Engineer: A histidine that helps hold the catalytic metal marks this site on peptide deformylase from Bacillota.

The target sequence is MALRQIRIDGDEILRKISKKVDVIDDNLKQLVEDMFETMYYADGVGLAAPQIGILKRIIVIDIEVIKKVMINPEIISESTSETQDGPEGCLSIPGIEDNVRRPKVLTVRYMNLDGEIVTEEARDLYARVICHEVDHLNGILFTDKVLK

The starting minibinder is ESEFQRILREYFRRRLEEIYEKVKNGEPVDKREARRVLREFRRAMREGLVKSEELLERLVELEKFFVRM

The two are predicted to dock like this:
């Protein structure tokens, strides 16, 4: 278990597109453990691999009632009629928080650490965190989406 | 539940309720302090020092106001 350095806004890596994961091996499982520990140390509820300098499509989430590792997550549908406005902050953009509109409900498809494909519905905070972390995999920061 | 665990649970009940009441009433909240309290509570639960379905529900309700990710 090791803490990783969180990359801060201005670092070009945060704007890059993360690559699909093809193989789940011991190195990937170790990376996931390091991501959780890094996230906990920074007092976060979600972390995407590019935030620690790794351009792989991996996110981790822990909102206590839900703890997930998502490999190659894809939002396959989302509600456009039900949205939520709420604050977001980013571990890579310290000192800035602002309101972002997100779908209230979405369906995400991803691979878990056992290599199984999972499709599940997410709502509310869980949906917000998924959107935020998936955006990181596409080089998108929440400051691109702040409500005016 | 040990005496230490009970004391810790009651401490977090009081602190979470204080934050919750301010948020619910639209009152100003010291966000750095609130995040510290939430972090300490999450750590205590992760370490098995506190178990409370009621307080977990409160944490979930509060996280949306202070999230960082």

Analyst: Every structure and outcome here is predicted, with nothing measured in the lab. That histidine is target H132, and the binder's tail ends against it. The binder's second and third helices meet the surrounding surface.

Engineer: Take K to L at position 64 with F to V at position 65, in the third helix. Both graze target P87, and K64 also grazes L125. Should I expect binding to stay intact or change?

Analyst: It is predicted to stay intact. L64 settles against target L125 and V65 still brushes P87, but binder L56 loses target E64, perhaps offsetting the gain.

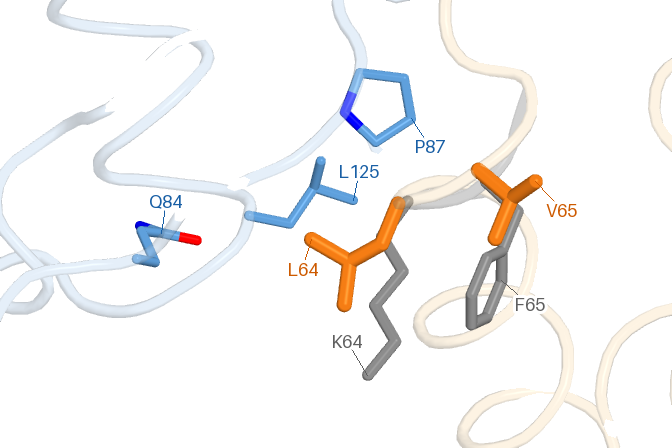
K to L at position 64 and F to V at position 65 near target P87 and L125, with old side chains gray, new ones orange and target residues blue. These views use one predicted model apiece and draw its polar contacts as dashes; the discussion ignores those that don't recur across predictions.

Engineer: Next is R to M at position 46, in the second helix, with E to V at position 63, in the third. R46 rests on target Y40, while E63 skims V45, I63 and L125. Does this variant outperform the current lead, still the starting design?

Analyst: No, predicted performance is on par. M46 keeps target Y40 and V63 meets L125. Binder R42 trades its salt bridge with target D43 for contacts with Y40 and the D62 backbone, so gains and losses may cancel.

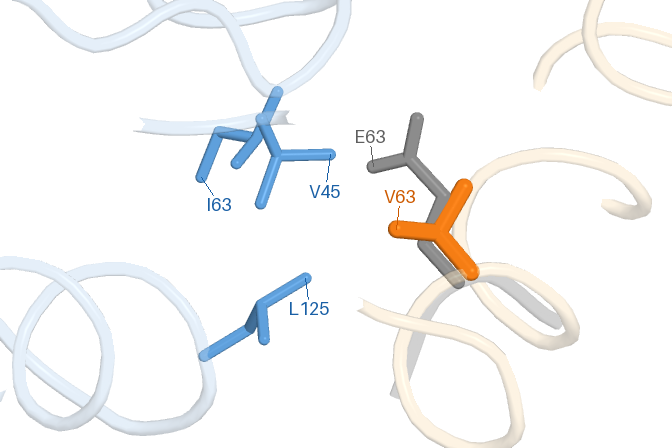
E to V at position 63, with target V45, I63 and L125.

Engineer: The tail's M69 nestles among target V45, G46, E88, R128, V129 and H132, its backbone hydrogen-bonding to Q51, G89, L91 and H132. Predict the consequence of M to Y at position 69.

Analyst: Probably weaker engagement. No reliable bound arrangement emerges, so contacts cannot explain it. A rigid ring may be harder to seat in this particular design.

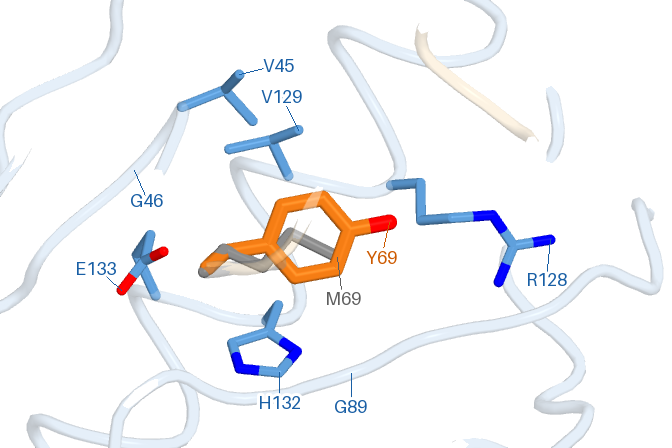
M to Y at position 69, with target V45, V129 and H132.

Engineer: R35, in the second helix, forms a salt bridge with target E97. Does R to Q at position 35 enhance affinity?

Analyst: No, predicted affinity is comparable. Q35 hydrogen-bonds to target E97, suggesting a neutral polar partner suffices.

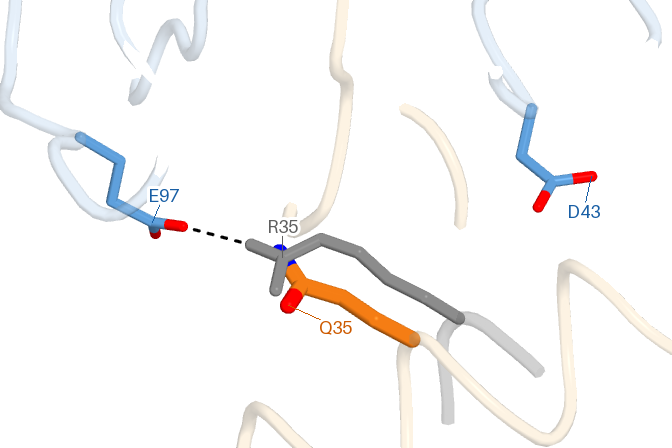
R to Q at position 35, with target D43 and E97.

Engineer: V67, in the tail, touches target V45 and L125 and shares a backbone hydrogen bond with G89. What is the expected outcome of V to L at position 67?

Analyst: Likely comparable to the current lead. L67 retains target L125 and the G89 bond but leaves V45. Extra bulk apparently buys nothing.

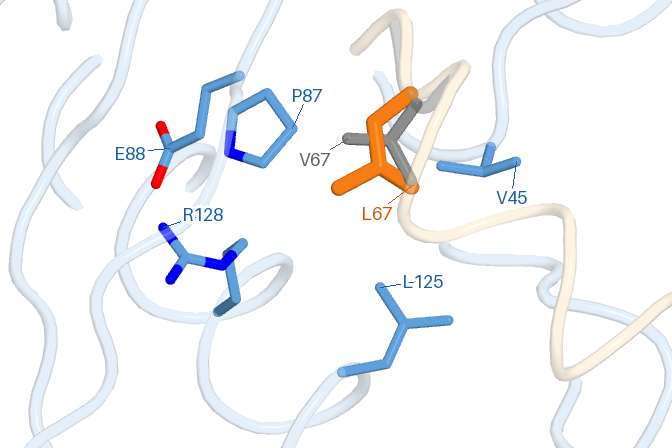
V to L at position 67, with target V45 and L125.

Engineer: Suppose we introduce F to M at position 65, which grazes target P87, and V to T at position 67, which lies on V45 and L125. Should the binder improve?

Analyst: No, expect a decline, with no dependable placement on the target. A hydroxyl may suit those greasy neighbours poorly, but either swap could be responsible.

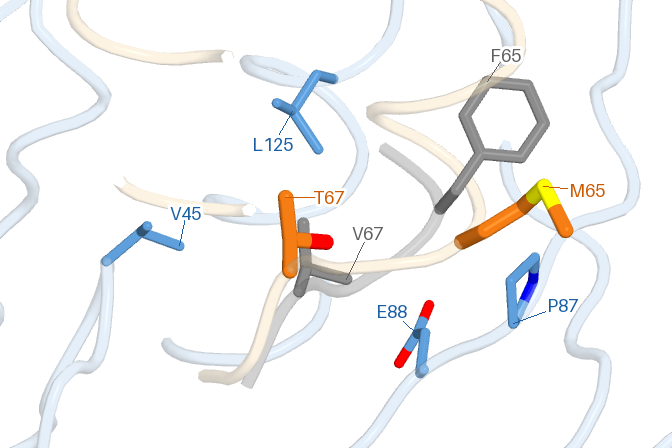
V to T at position 67 and F to M at position 65, with target V45, P87 and L125.

Engineer: Now pair R to M at position 46, on target Y40, with E to A at position 63, beside V45, I63 and L125. Does binding hold or change?

Analyst: The prediction changes for the worse, and the complex is uncertain. Only position 63 differs from the earlier valine variant, so alanine may be too small for that patch.

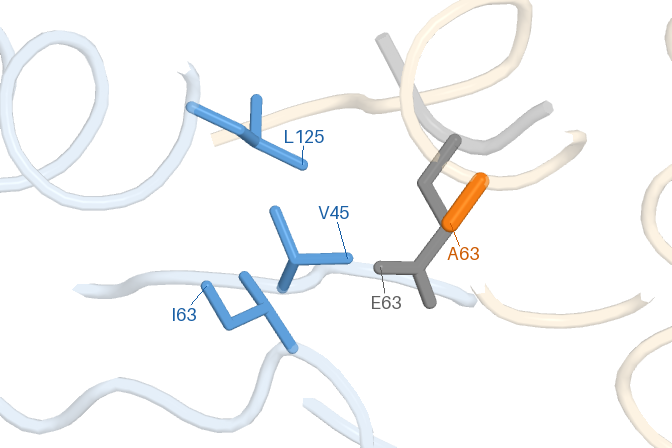
E to A at position 63, with target V45, I63 and L125.

Engineer: M45, in the binder's second helix, hardly reaches target E64. Is it correct that M to R at position 45 outperforms the current lead?

Analyst: Correct, it is predicted to, and it becomes the current lead. R45 forms a salt bridge with target E64, which likely outweighs binder L56 losing that residue.

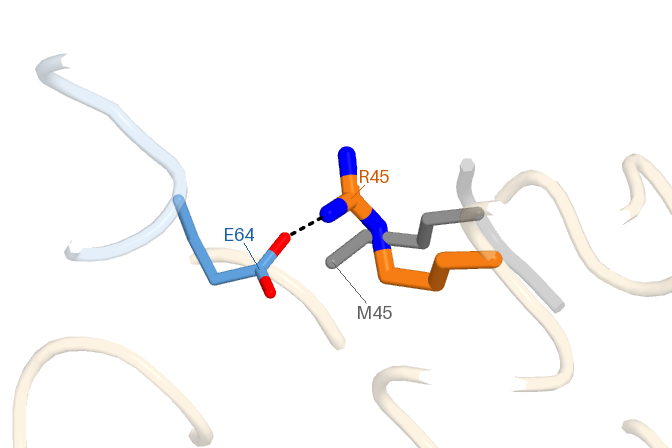
M to R at position 45, with target E64.

Engineer: R39, in the second helix, leans on target D43, and F65 grazes P87. What follows from R to A at position 39 with F to H at position 65?

Analyst: Probably much stronger engagement, and both swaps carry forward. A39 still touches target D43, H65 brushes P87 and E97, and binder V67 loses its bond to G89. These contacts don't explain so large a gain, and neither swap can be credited alone.

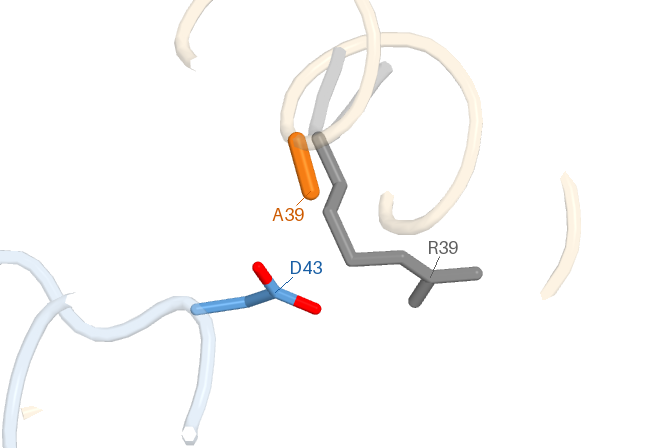
R to A at position 39, with target D43.

Engineer: R35 pairs with target E97, and R46 rests on Y40. Does R to A at position 35 with R to M at position 46 enhance affinity?

Analyst: No, predicted affinity is greatly diminished. M46 keeps target Y40, but A35 has no lasting contact. Despite new hydrogen bonds elsewhere, binder V60 and V67 lose packing. Since glutamine served at position 35, leaving target E97 without that polar partner is a plausible cause, though unproven.

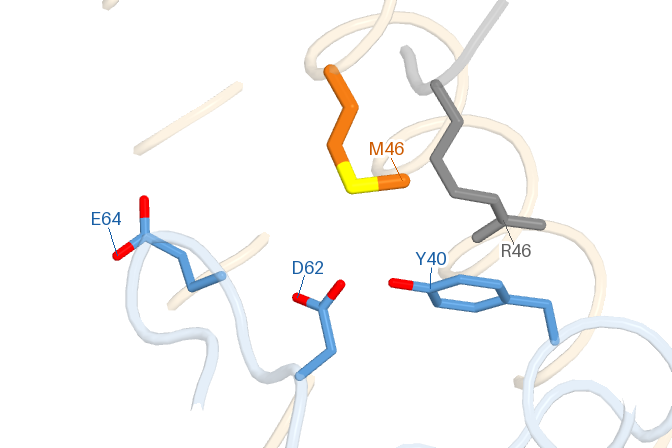
R to M at position 46, with target Y40, D62 and E64.

Engineer: R42, in the second helix, now lies against target E64, and M69 fills the pocket by H132. What is expected from R to S at position 42 with M to L at position 69?

Analyst: Likely comparable binding. S42 hydrogen-bonds to target E64. L69 touches V45, V129 and H132 and keeps the backbone bonds to G89 and L91, which may be why it is tolerated.

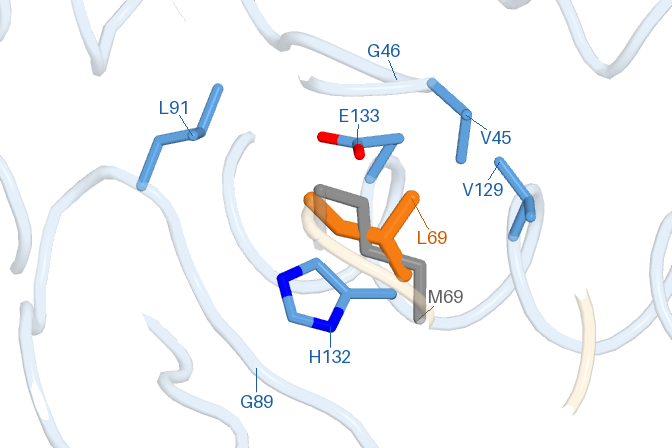
M to L at position 69, with target V45, V129 and H132.

Engineer: L56, in the third helix, sits on target V65. Should L to F at position 56 improve the binder?

Analyst: No, expect a decline. F56 touches both target E64 and V65, so lost contact isn't the explanation. The ring may simply fit less comfortably.

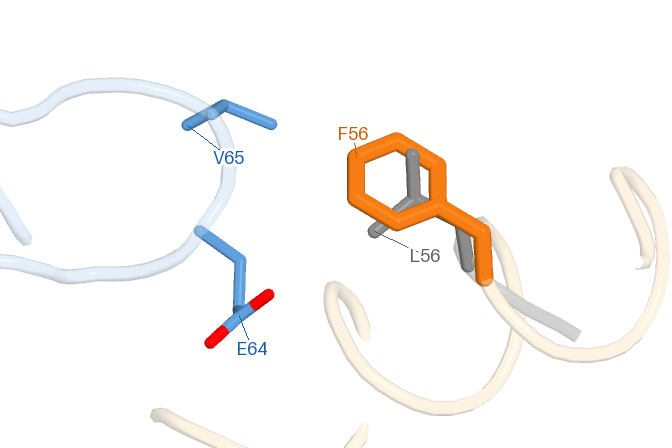
L to F at position 56, with target E64 and V65.

Engineer: Consider K to P at position 64, now against target L125, with M to Y at position 69, in the H132 pocket. Would binding stay intact or change?

Analyst: It is predicted to change for the better, giving a new current lead. P64 keeps target L125. Y69 retains methionine's contacts and adds V45, while binder R42 bonds to the D62 backbone. Tyrosine fared worse earlier, so context seems to matter: proline or the intervening swaps may help seat the tail.

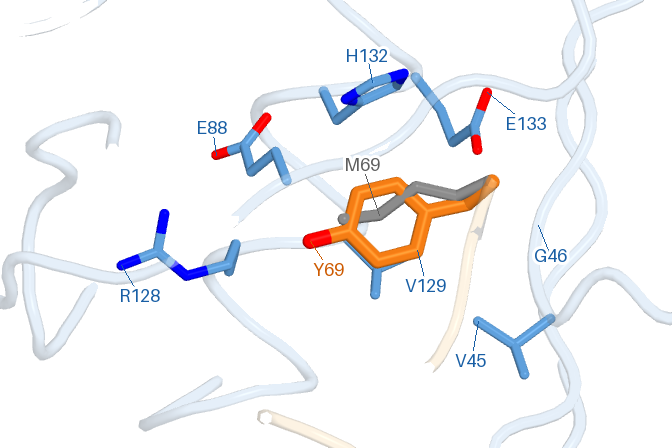
M to Y at position 69, with target V45, R128, V129 and H132.

Engineer: R42 bonds to the target D62 backbone, and L59, in the third helix, touches E64. Does R to K at position 42 with L to F at position 59 outperform the current lead?

Analyst: No, it is predicted to underperform badly. Both residues keep those contacts, but binder L56, V67 and Y69 lose target E64, L125 and G46 respectively. The bulkier ring might shift the helix and tail, though lysine could share the blame.

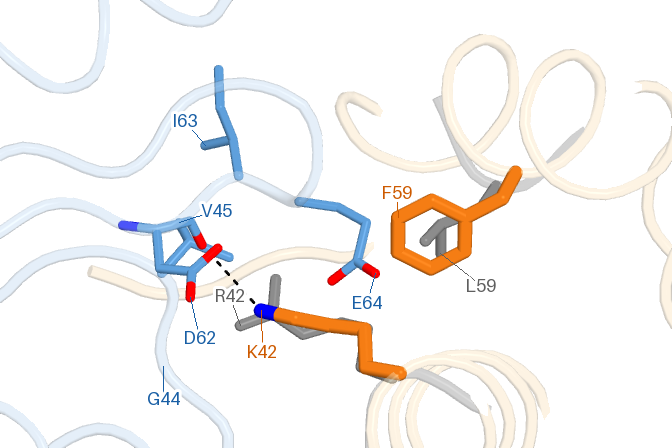
R to K at position 42 and L to F at position 59, with target D62 and E64.

Engineer: E63 now contacts target I63, and V67 contacts V45 and L125. Predict the effect of E to L at position 63 with V to A at position 67.

Analyst: Probably stronger engagement, and both join the current lead. L63 spans target I63 and L125, while A67 keeps V45. Leucine plausibly suits this hydrophobic patch better than a charge, and alanine may give it room, but their effects aren't separated.

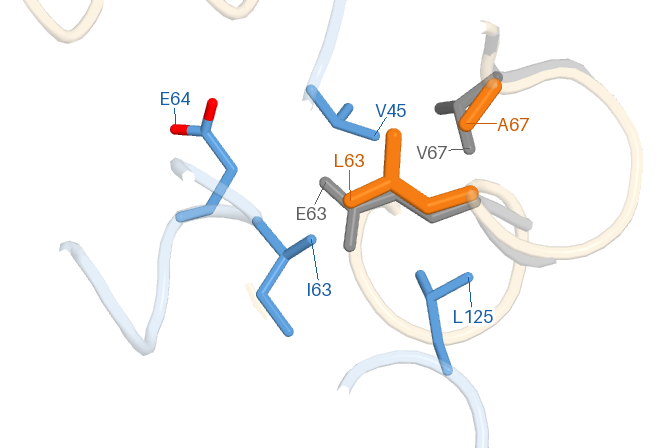
E to L at position 63 and V to A at position 67, with target V45, I63 and L125.

Engineer: E47, in the second helix, makes no persistent target contact. Does E to K at position 47 enhance affinity?

Analyst: No, predicted affinity is comparable. K47 also stays clear of the target, which likely explains the indifference to charge.

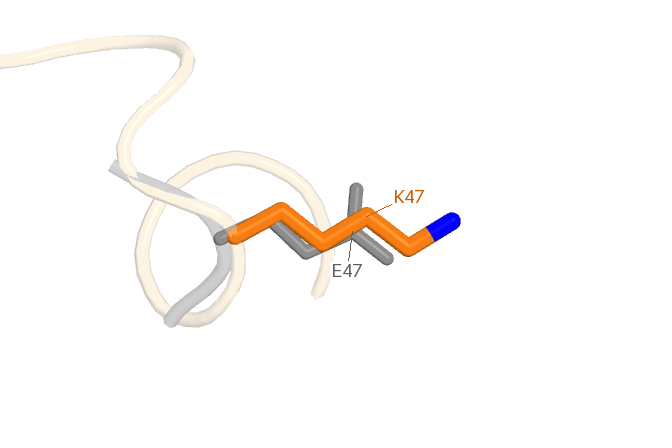
E to K at position 47, with no target residue close enough to draw.

Engineer: Which design is best overall?

Analyst: The one carrying A39, R45, L63, P64, H65, A67 and Y69. It is predicted to bind far better than the start, with a confidently modelled interface.

Its sequence is ESEFQRILREYFRRRLEEIYEKVKNGEPVDKREARRVLAEFRRARREGLVKSEELLERLVELLPHFARY

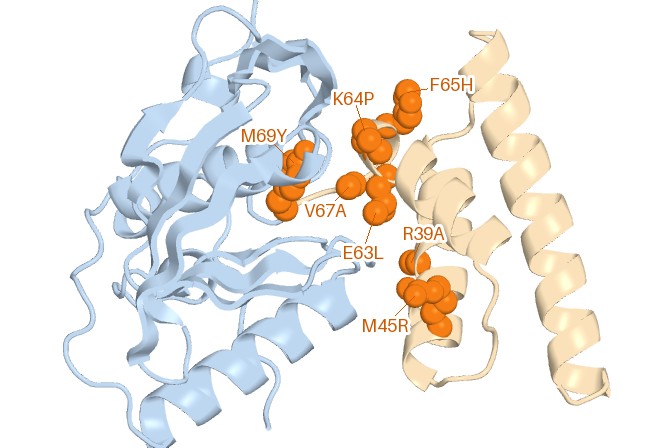
The final complex, with the target pale blue, the binder pale orange and side chains that differ from the start as orange spheres.

Engineer: So what does this target want from a binder?

Analyst: The predictions favor a tail whose backbone bonds to target V45, G89 and L91, ending in a sizeable hydrophobic residue at position 69 beside H132. Methionine and leucine serve, as does tyrosine in a suitable context. They favor positive side chains facing the target's acids: binder K31 and R35 at E97, R43 at D43, and R42 and R45 at E64. Binder R46 covers target Y40.

Nonpolar packing comes from binder L56, L59, V60, L63, P64 and A67, across the target surface from V45 and L125 to V65. The favored combination also has alanine at 39 and histidine at 65. Avoid phenylalanine at 56, and be wary of phenylalanine at 59, alanine at 35 or 63, and threonine at 67, though each of these appears only alongside another swap.